# Side chains at the interface of a minibinder and a STAS/SEC14 domain protein

The binder covers a surface where hydrophobic side chains from helices and strands meet, bordered by loops and several basic residues. This surface belongs to a STAS/SEC14 domain-containing protein from Polyangiaceae. All structures and changes in binding described here are computed predictions, not experimental observations.

Target sequence: MEIVYDQPAVVMGWRPPVLVVWWKQSPTLPVVLQVNERGAKIMQGHPGGTIFIVLTSADHGAPERAAANALGQQARALEKHILAHAFIIEGQGLKAGAIRATVKTLHSLTRVIFPWIIAATPEEGILWVARKAKFLSEEEALVILADVKDMKAKAAKG

Starting binder, a 63-residue minibinder with three helices: SDKVIKDDDDIIGLSGASGFFTPEEMIEILEMLLSNDNIELTEDQVKTIKSLIKKHKKLAAAQ

Backbone model:
């Protein structure tokens, strides 16, 4: 997987047609604008559509409202370029469960045209793209899983 | 009946960052959905939102 943006708060990886955004900290507006600009160039420059994977944790602090709005506006603006979306919100316990349930409710209200999942693990989210949404082979999904695990392992050492 | 959410007040549901909110912020967002005259919610959606507000209030009280 090619690393196309690497910051303390975020890593963006690209393995066509899969774009991975890994939030390591609560996003700030300046960082969100950079992620959005780079993501838009990738998605608009890749005919046939992209698989959009976002990885975060229920343990991060809340972003400011402007940052959250900018992320949502970007997903809406690029809706036609998205084949499938996996939103992976890691975390255990009742708080993480309530966050995922709320996010799922909010997503269901938007009526976006692409299939999506709210997942608790990279395995759940990425394998859903292959097994249920059918936008990747299982072999391709396992490669992306390995990429995500490697990305996280390198960050833990650095 | 069932209606598509159609305005910018609904952008929170499209946000890839929506999982970052605290219980207090989740309550605020969910209450805003209930109070926004431009958002049409079904009875089942209202029930679900109210249930989630109660869950987050319980979490906030427990710290």

Each variant is made from, and compared with, the current lead, which is initially the starting design.

## The first helix and the helices beside it

L14D+G19N+F20M lowers predicted affinity. All three positions lie in the binder's first helix. L14 has no stable contact, G19 grazes the target's I89, I99 and V103, and F20 rests against its P27, T56, H60 and P63. The variant cannot be placed reliably, so the cost of adding polar groups cannot be separated from that of losing the ring.

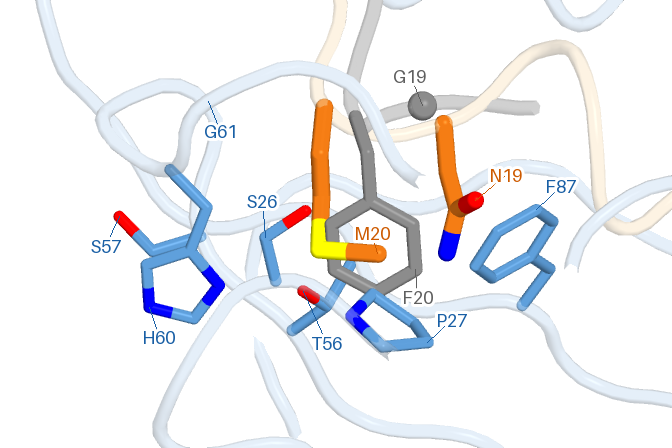
F20M and G19N near the target's P27, T56, H60 and F87, with old side chains in gray, new ones in orange and target residues in blue. Each close-up shows one of several predicted models, with close polar atoms joined by dashes; the description keeps to bonds found in a majority of the models.

With I11Y+L14S+L52S, predicted affinity is far lower. Neither I11 nor L14 touches the target consistently, whereas L52, in the third helix, lies against the target's A101, T102 and T105. Serine would offer less hydrophobic surface there, but the new binding geometry is uncertain and any of the changes may contribute.

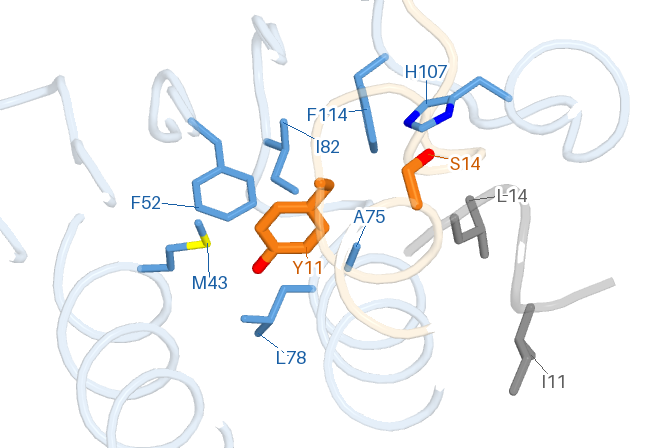
I11Y and L14S, laid onto the earlier design's pose, near the target's A75, L78, H107 and F114.

D7P+F21M+I49Y also has lower predicted affinity. The binder's loop residue D7 has no lasting contact, F21 leans on the target's A68 from the loop after the first helix, and I49 in the third helix skims the target's T105. No dependable complex emerges to show which change matters.

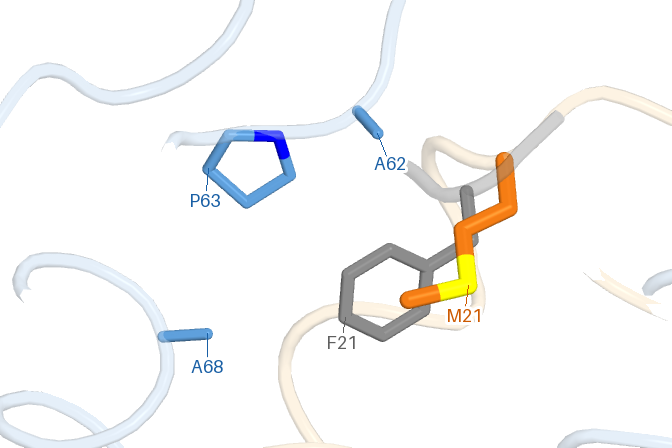
F21M beside the target's A62, P63 and A68.

For F21L+M26I, predicted affinity is lower. This variant removes the ring beside the target's A68 and replaces a flexible second-helix methionine that meets the target's I99 and T102. Both replacements are hydrophobic, so shape may matter, although the variant's placement is unresolved.

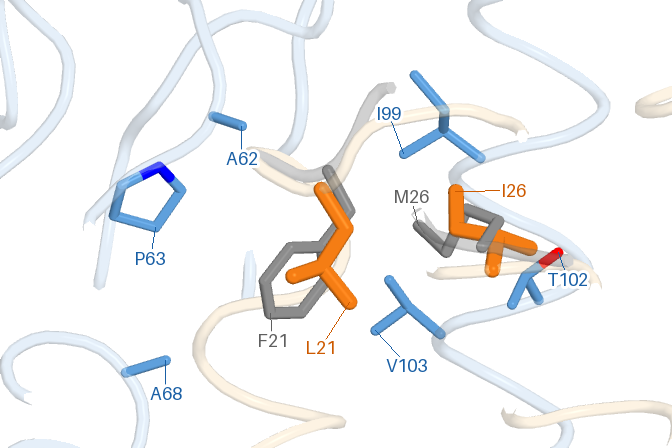
F21L and M26I with the target's A68, I99, T102 and V103.

F20T+E25I leaves predicted affinity about the same. Threonine gives up most of the ring's contacts but still meets the target's H60 and hydrogen-bonds to its G61 backbone. Position 25, in the second helix, only brushes the target's A62 either way. New hydrogen bonds, including one from the binder's S15 backbone to the target's H107, may offset the lost packing.

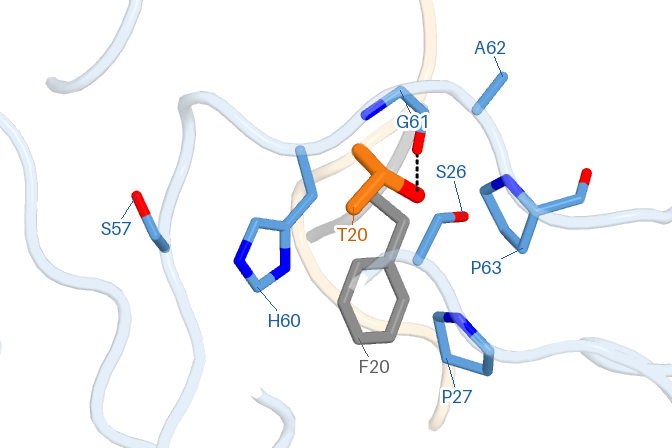
F20T among the target's P27, H60, G61 and P63.

Predicted affinity is lower for I5T+F20K+L52Y. The binder's loop residue I5 has no regular partner, but the other changes put a charge beside the target's P27 and P63 and a bulky ring where leucine meets its A101 and T102. Either could be disruptive; without a trustworthy pose, the cause stays open.

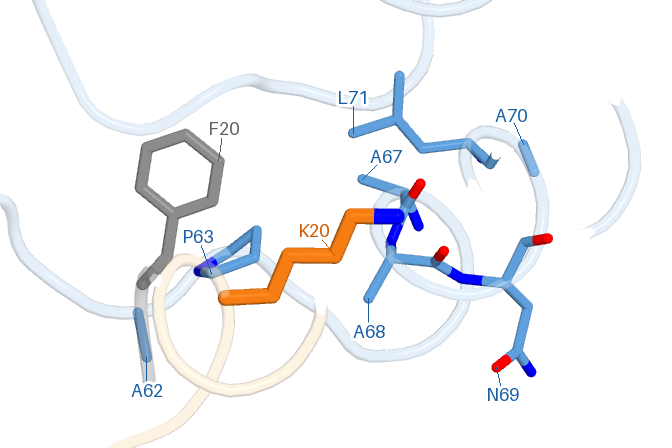
F20K, laid onto the earlier design's pose, near the target's A62, P63, A68 and L71.

## Position 14 and the amino terminus

L14N alone lowers predicted affinity. The leucine has no stable target contact and the variant has no well-defined placement, so contacts do not explain the loss. Asparagine is polar and a poor helix former, and may unsettle the binder's first helix.

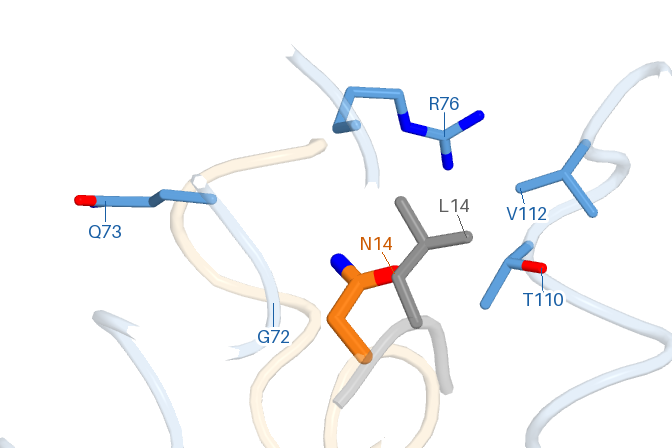
L14N with the target's G72, Q73, R76 and T110.

L14I produces essentially no change in predicted affinity. Isoleucine just reaches the target's N69 and L106. Its tolerance, set against the losses in variants carrying aspartate, serine or asparagine, suggests that position 14 needs hydrophobic character.

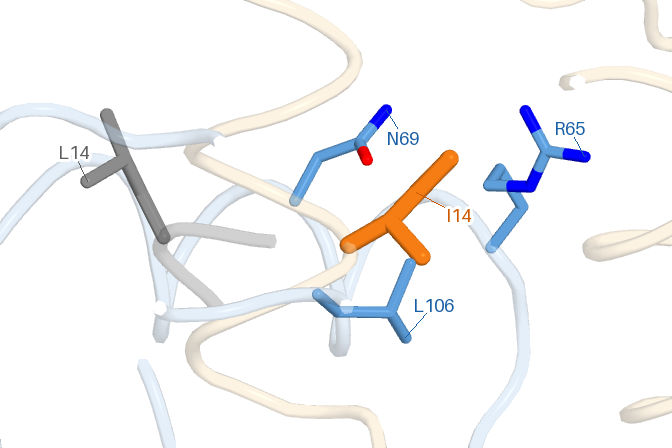
L14I near the target's R65, N69 and L106, with the old binder laid onto the new pose.

With V4A, predicted affinity holds roughly steady. Valine in the binder's amino-terminal loop has no persistent partner, and alanine only grazes the target's R65, as befits a peripheral position.

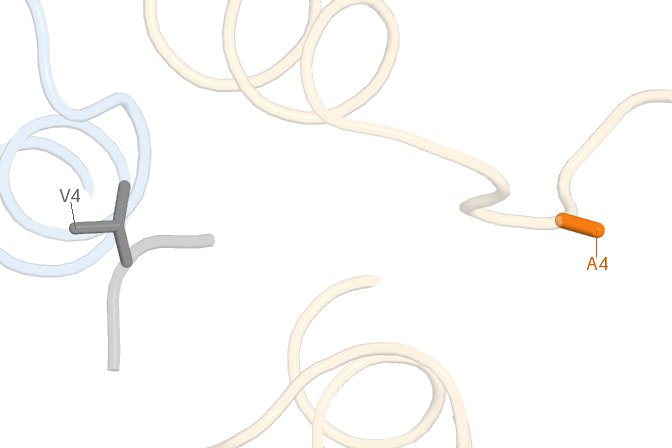
V4A, with the old binder laid onto the new pose and no target residue close enough to be drawn.

## The first helix against the target's strands

S18V+G19V gives far higher predicted affinity and becomes the current lead. The binder's serine and glycine make only glancing contacts. V18 now sits against the target's helical V103 and L106, while V19 reaches its strand residues T56, F87 and I89, along with I99. The binder's F20 and L33 also gain the target's S26 and L106, respectively. The valines probably fill hydrophobic space previously left empty, though their separate contributions are unknown.

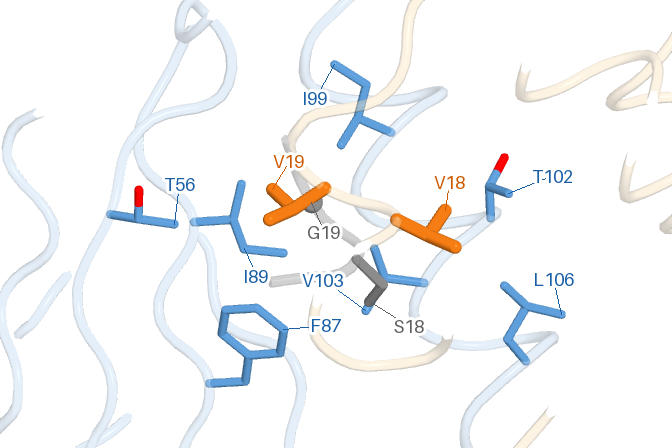
S18V and G19V against the target's T56, F87, I89, I99, V103 and L106.

Adding G16L raises predicted affinity again, and the change is carried forward. Glycine lies loosely near the target's F87 and H107, whereas leucine meets its L71, and the binder's I11 settles against the target's T110. Leucine plausibly helps both by burying nonpolar surface and by stabilizing the helix.

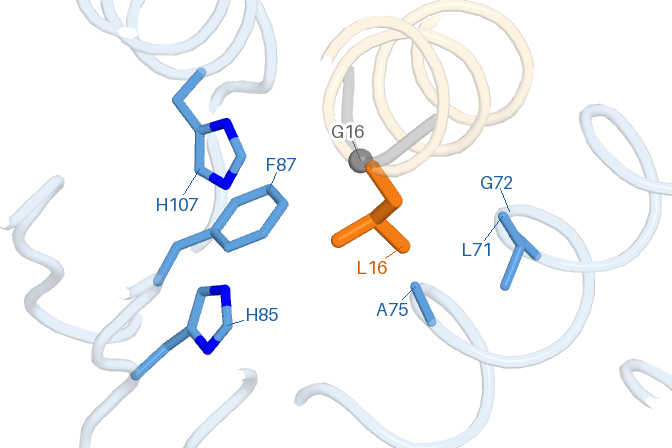
G16L among the target's L71, A75, H85, F87 and H107.

## The margins of the interface

G13A+L59K has far lower predicted affinity. In the first helix, alanine turns a slight touch on the target's G72 into packing. In the third, lysine loses leucine's contact with the target's L94 and stays beside its K95. Repulsion between the lysines is a plausible, unisolated cause, and the loss comes despite a new salt bridge from the binder's E25 to the target's R65.

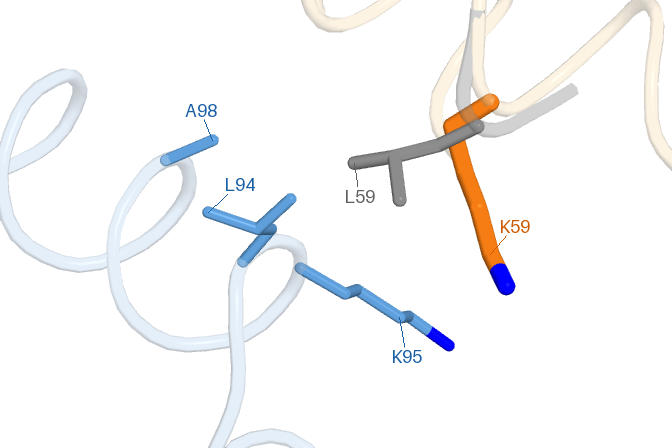
L59K beside the target's L94, K95 and A98.

S15V leaves predicted affinity nearly unchanged. Valine keeps this first-helix position against the target's L106 and H107 and adds F87, while the binder's D8 forms a salt bridge with the target's R111. The extra contacts bring no evident benefit.

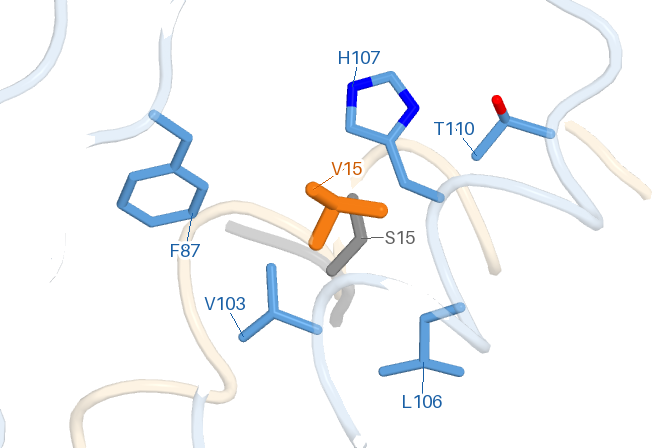
S15V with the target's F87, L106 and H107.

Predicted affinity is similarly level for D9E+I12F+Q45E. In the first helix, E9 loses aspartate's salt bridge to the target's R76, while F12 adds the target's H85, H107 and F114 to isoleucine's A75 and T110. E45, in the third helix, closes on the target's L109 as the binder's L33 leaves it. Gains and losses may cancel.

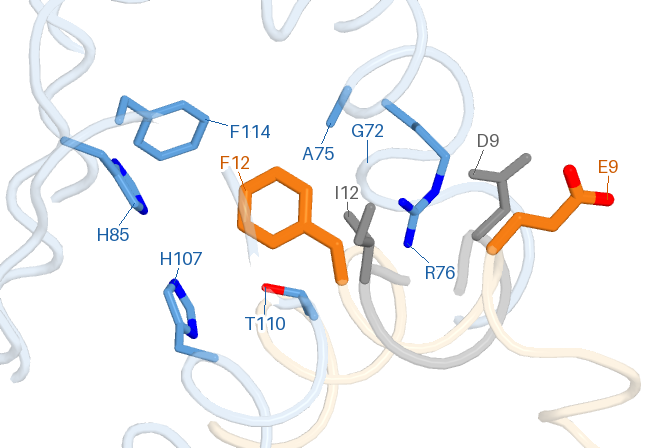
I12F and D9E near the target's A75, R76, H85, H107 and F114.

I12F by itself makes no appreciable difference to predicted affinity. The ring retains the target's A75 and T110 and extends to V112 and F114. This site seems to accommodate a larger hydrophobic residue without rewarding it.

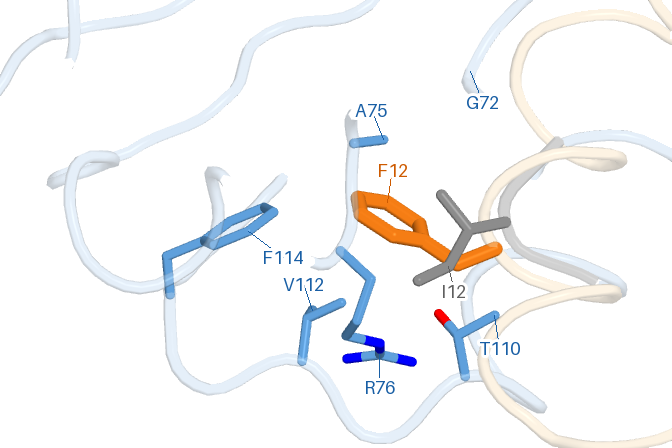
I12F with the target's A75, T110, V112 and F114.

With D9E+G13K+L59D, predicted affinity is higher, and the variant becomes the current lead. E9 rests on the target's R76 without the former salt bridge, and K13 lies across its G72 and Q73, where glycine offered little. D59 loses the target's L94 but places a negative charge by K95. The binder's L52 and K55 gain the target's A98, while M26 loses T102. The salt bridge from the binder's E25 to the target's R65 appears too, but it also accompanied G13A+L59K. Charge complementarity at position 59 would fit both results, as might better packing by K13; neither is tested alone.

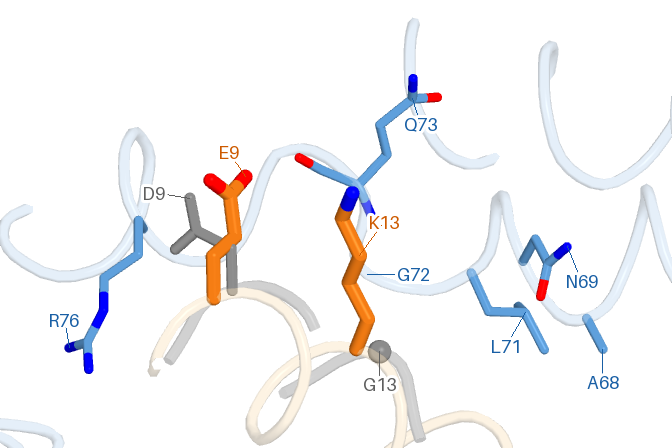
G13K and D9E beside the target's G72, Q73 and R76.

F21M on its own lowers predicted affinity. In this lead, phenylalanine only skims the target's R65 and A68. Methionine keeps no regular contact, and the binder's E9 parts from the target's R76. Such light contacts hardly explain the loss, so the ring may help organize the binder's loop, consistent with the earlier variants carrying methionine or leucine here.

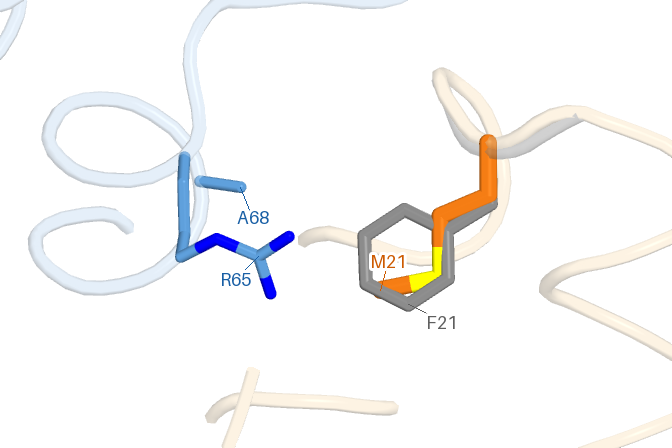
F21M near the target's R65 and A68.

## The assembled interface

The best design carries D9E+G13K+G16L+S18V+G19V+L59D. Its predicted affinity is far higher than that of the starting design, and its interface is modelled with confidence.

Final sequence: SDKVIKDDEDIIKLSLAVVFFTPEEMIEILEMLLSNDNIELTEDQVKTIKSLIKKHKKDAAAQ

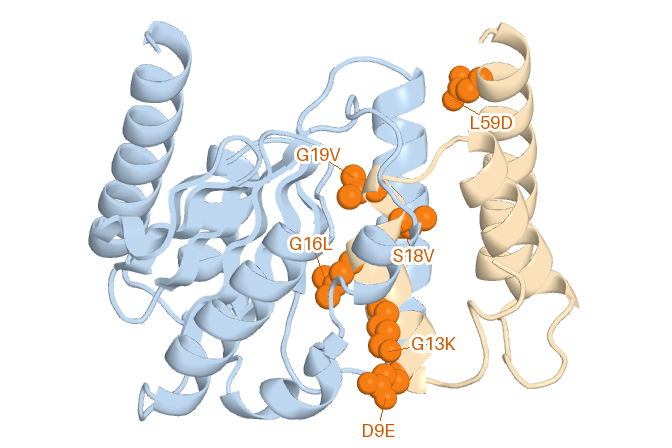
The final complex, with the target in pale blue, the binder in pale orange and side chains that differ from the start as orange spheres.

The predictions favor a first helix that fills the target's hydrophobic surface, with valines at binder positions 18 and 19 against the target's V103, L106, F87 and I89. They also favor leucine at 16, although its contact with the target's L71 is not prominent in the final model. The binder's F20 covers the target's P27, H60 and P63, though threonine is tolerated in one combination. Its M26, L30, L33 and L52 supply nonpolar packing along the target's helix from A98 to L109, where the binder's H56 hydrogen-bonds to T102.

At the margins, the predictions tentatively favor lysine at binder position 13 and acidic residues facing the target's R65, R76 and K95. They argue against a polar residue at 14, against replacing F21 with methionine or leucine and, less certainly, against a positive charge at 59. Extra bulk at 12 or 15 adds contacts without raising predicted affinity.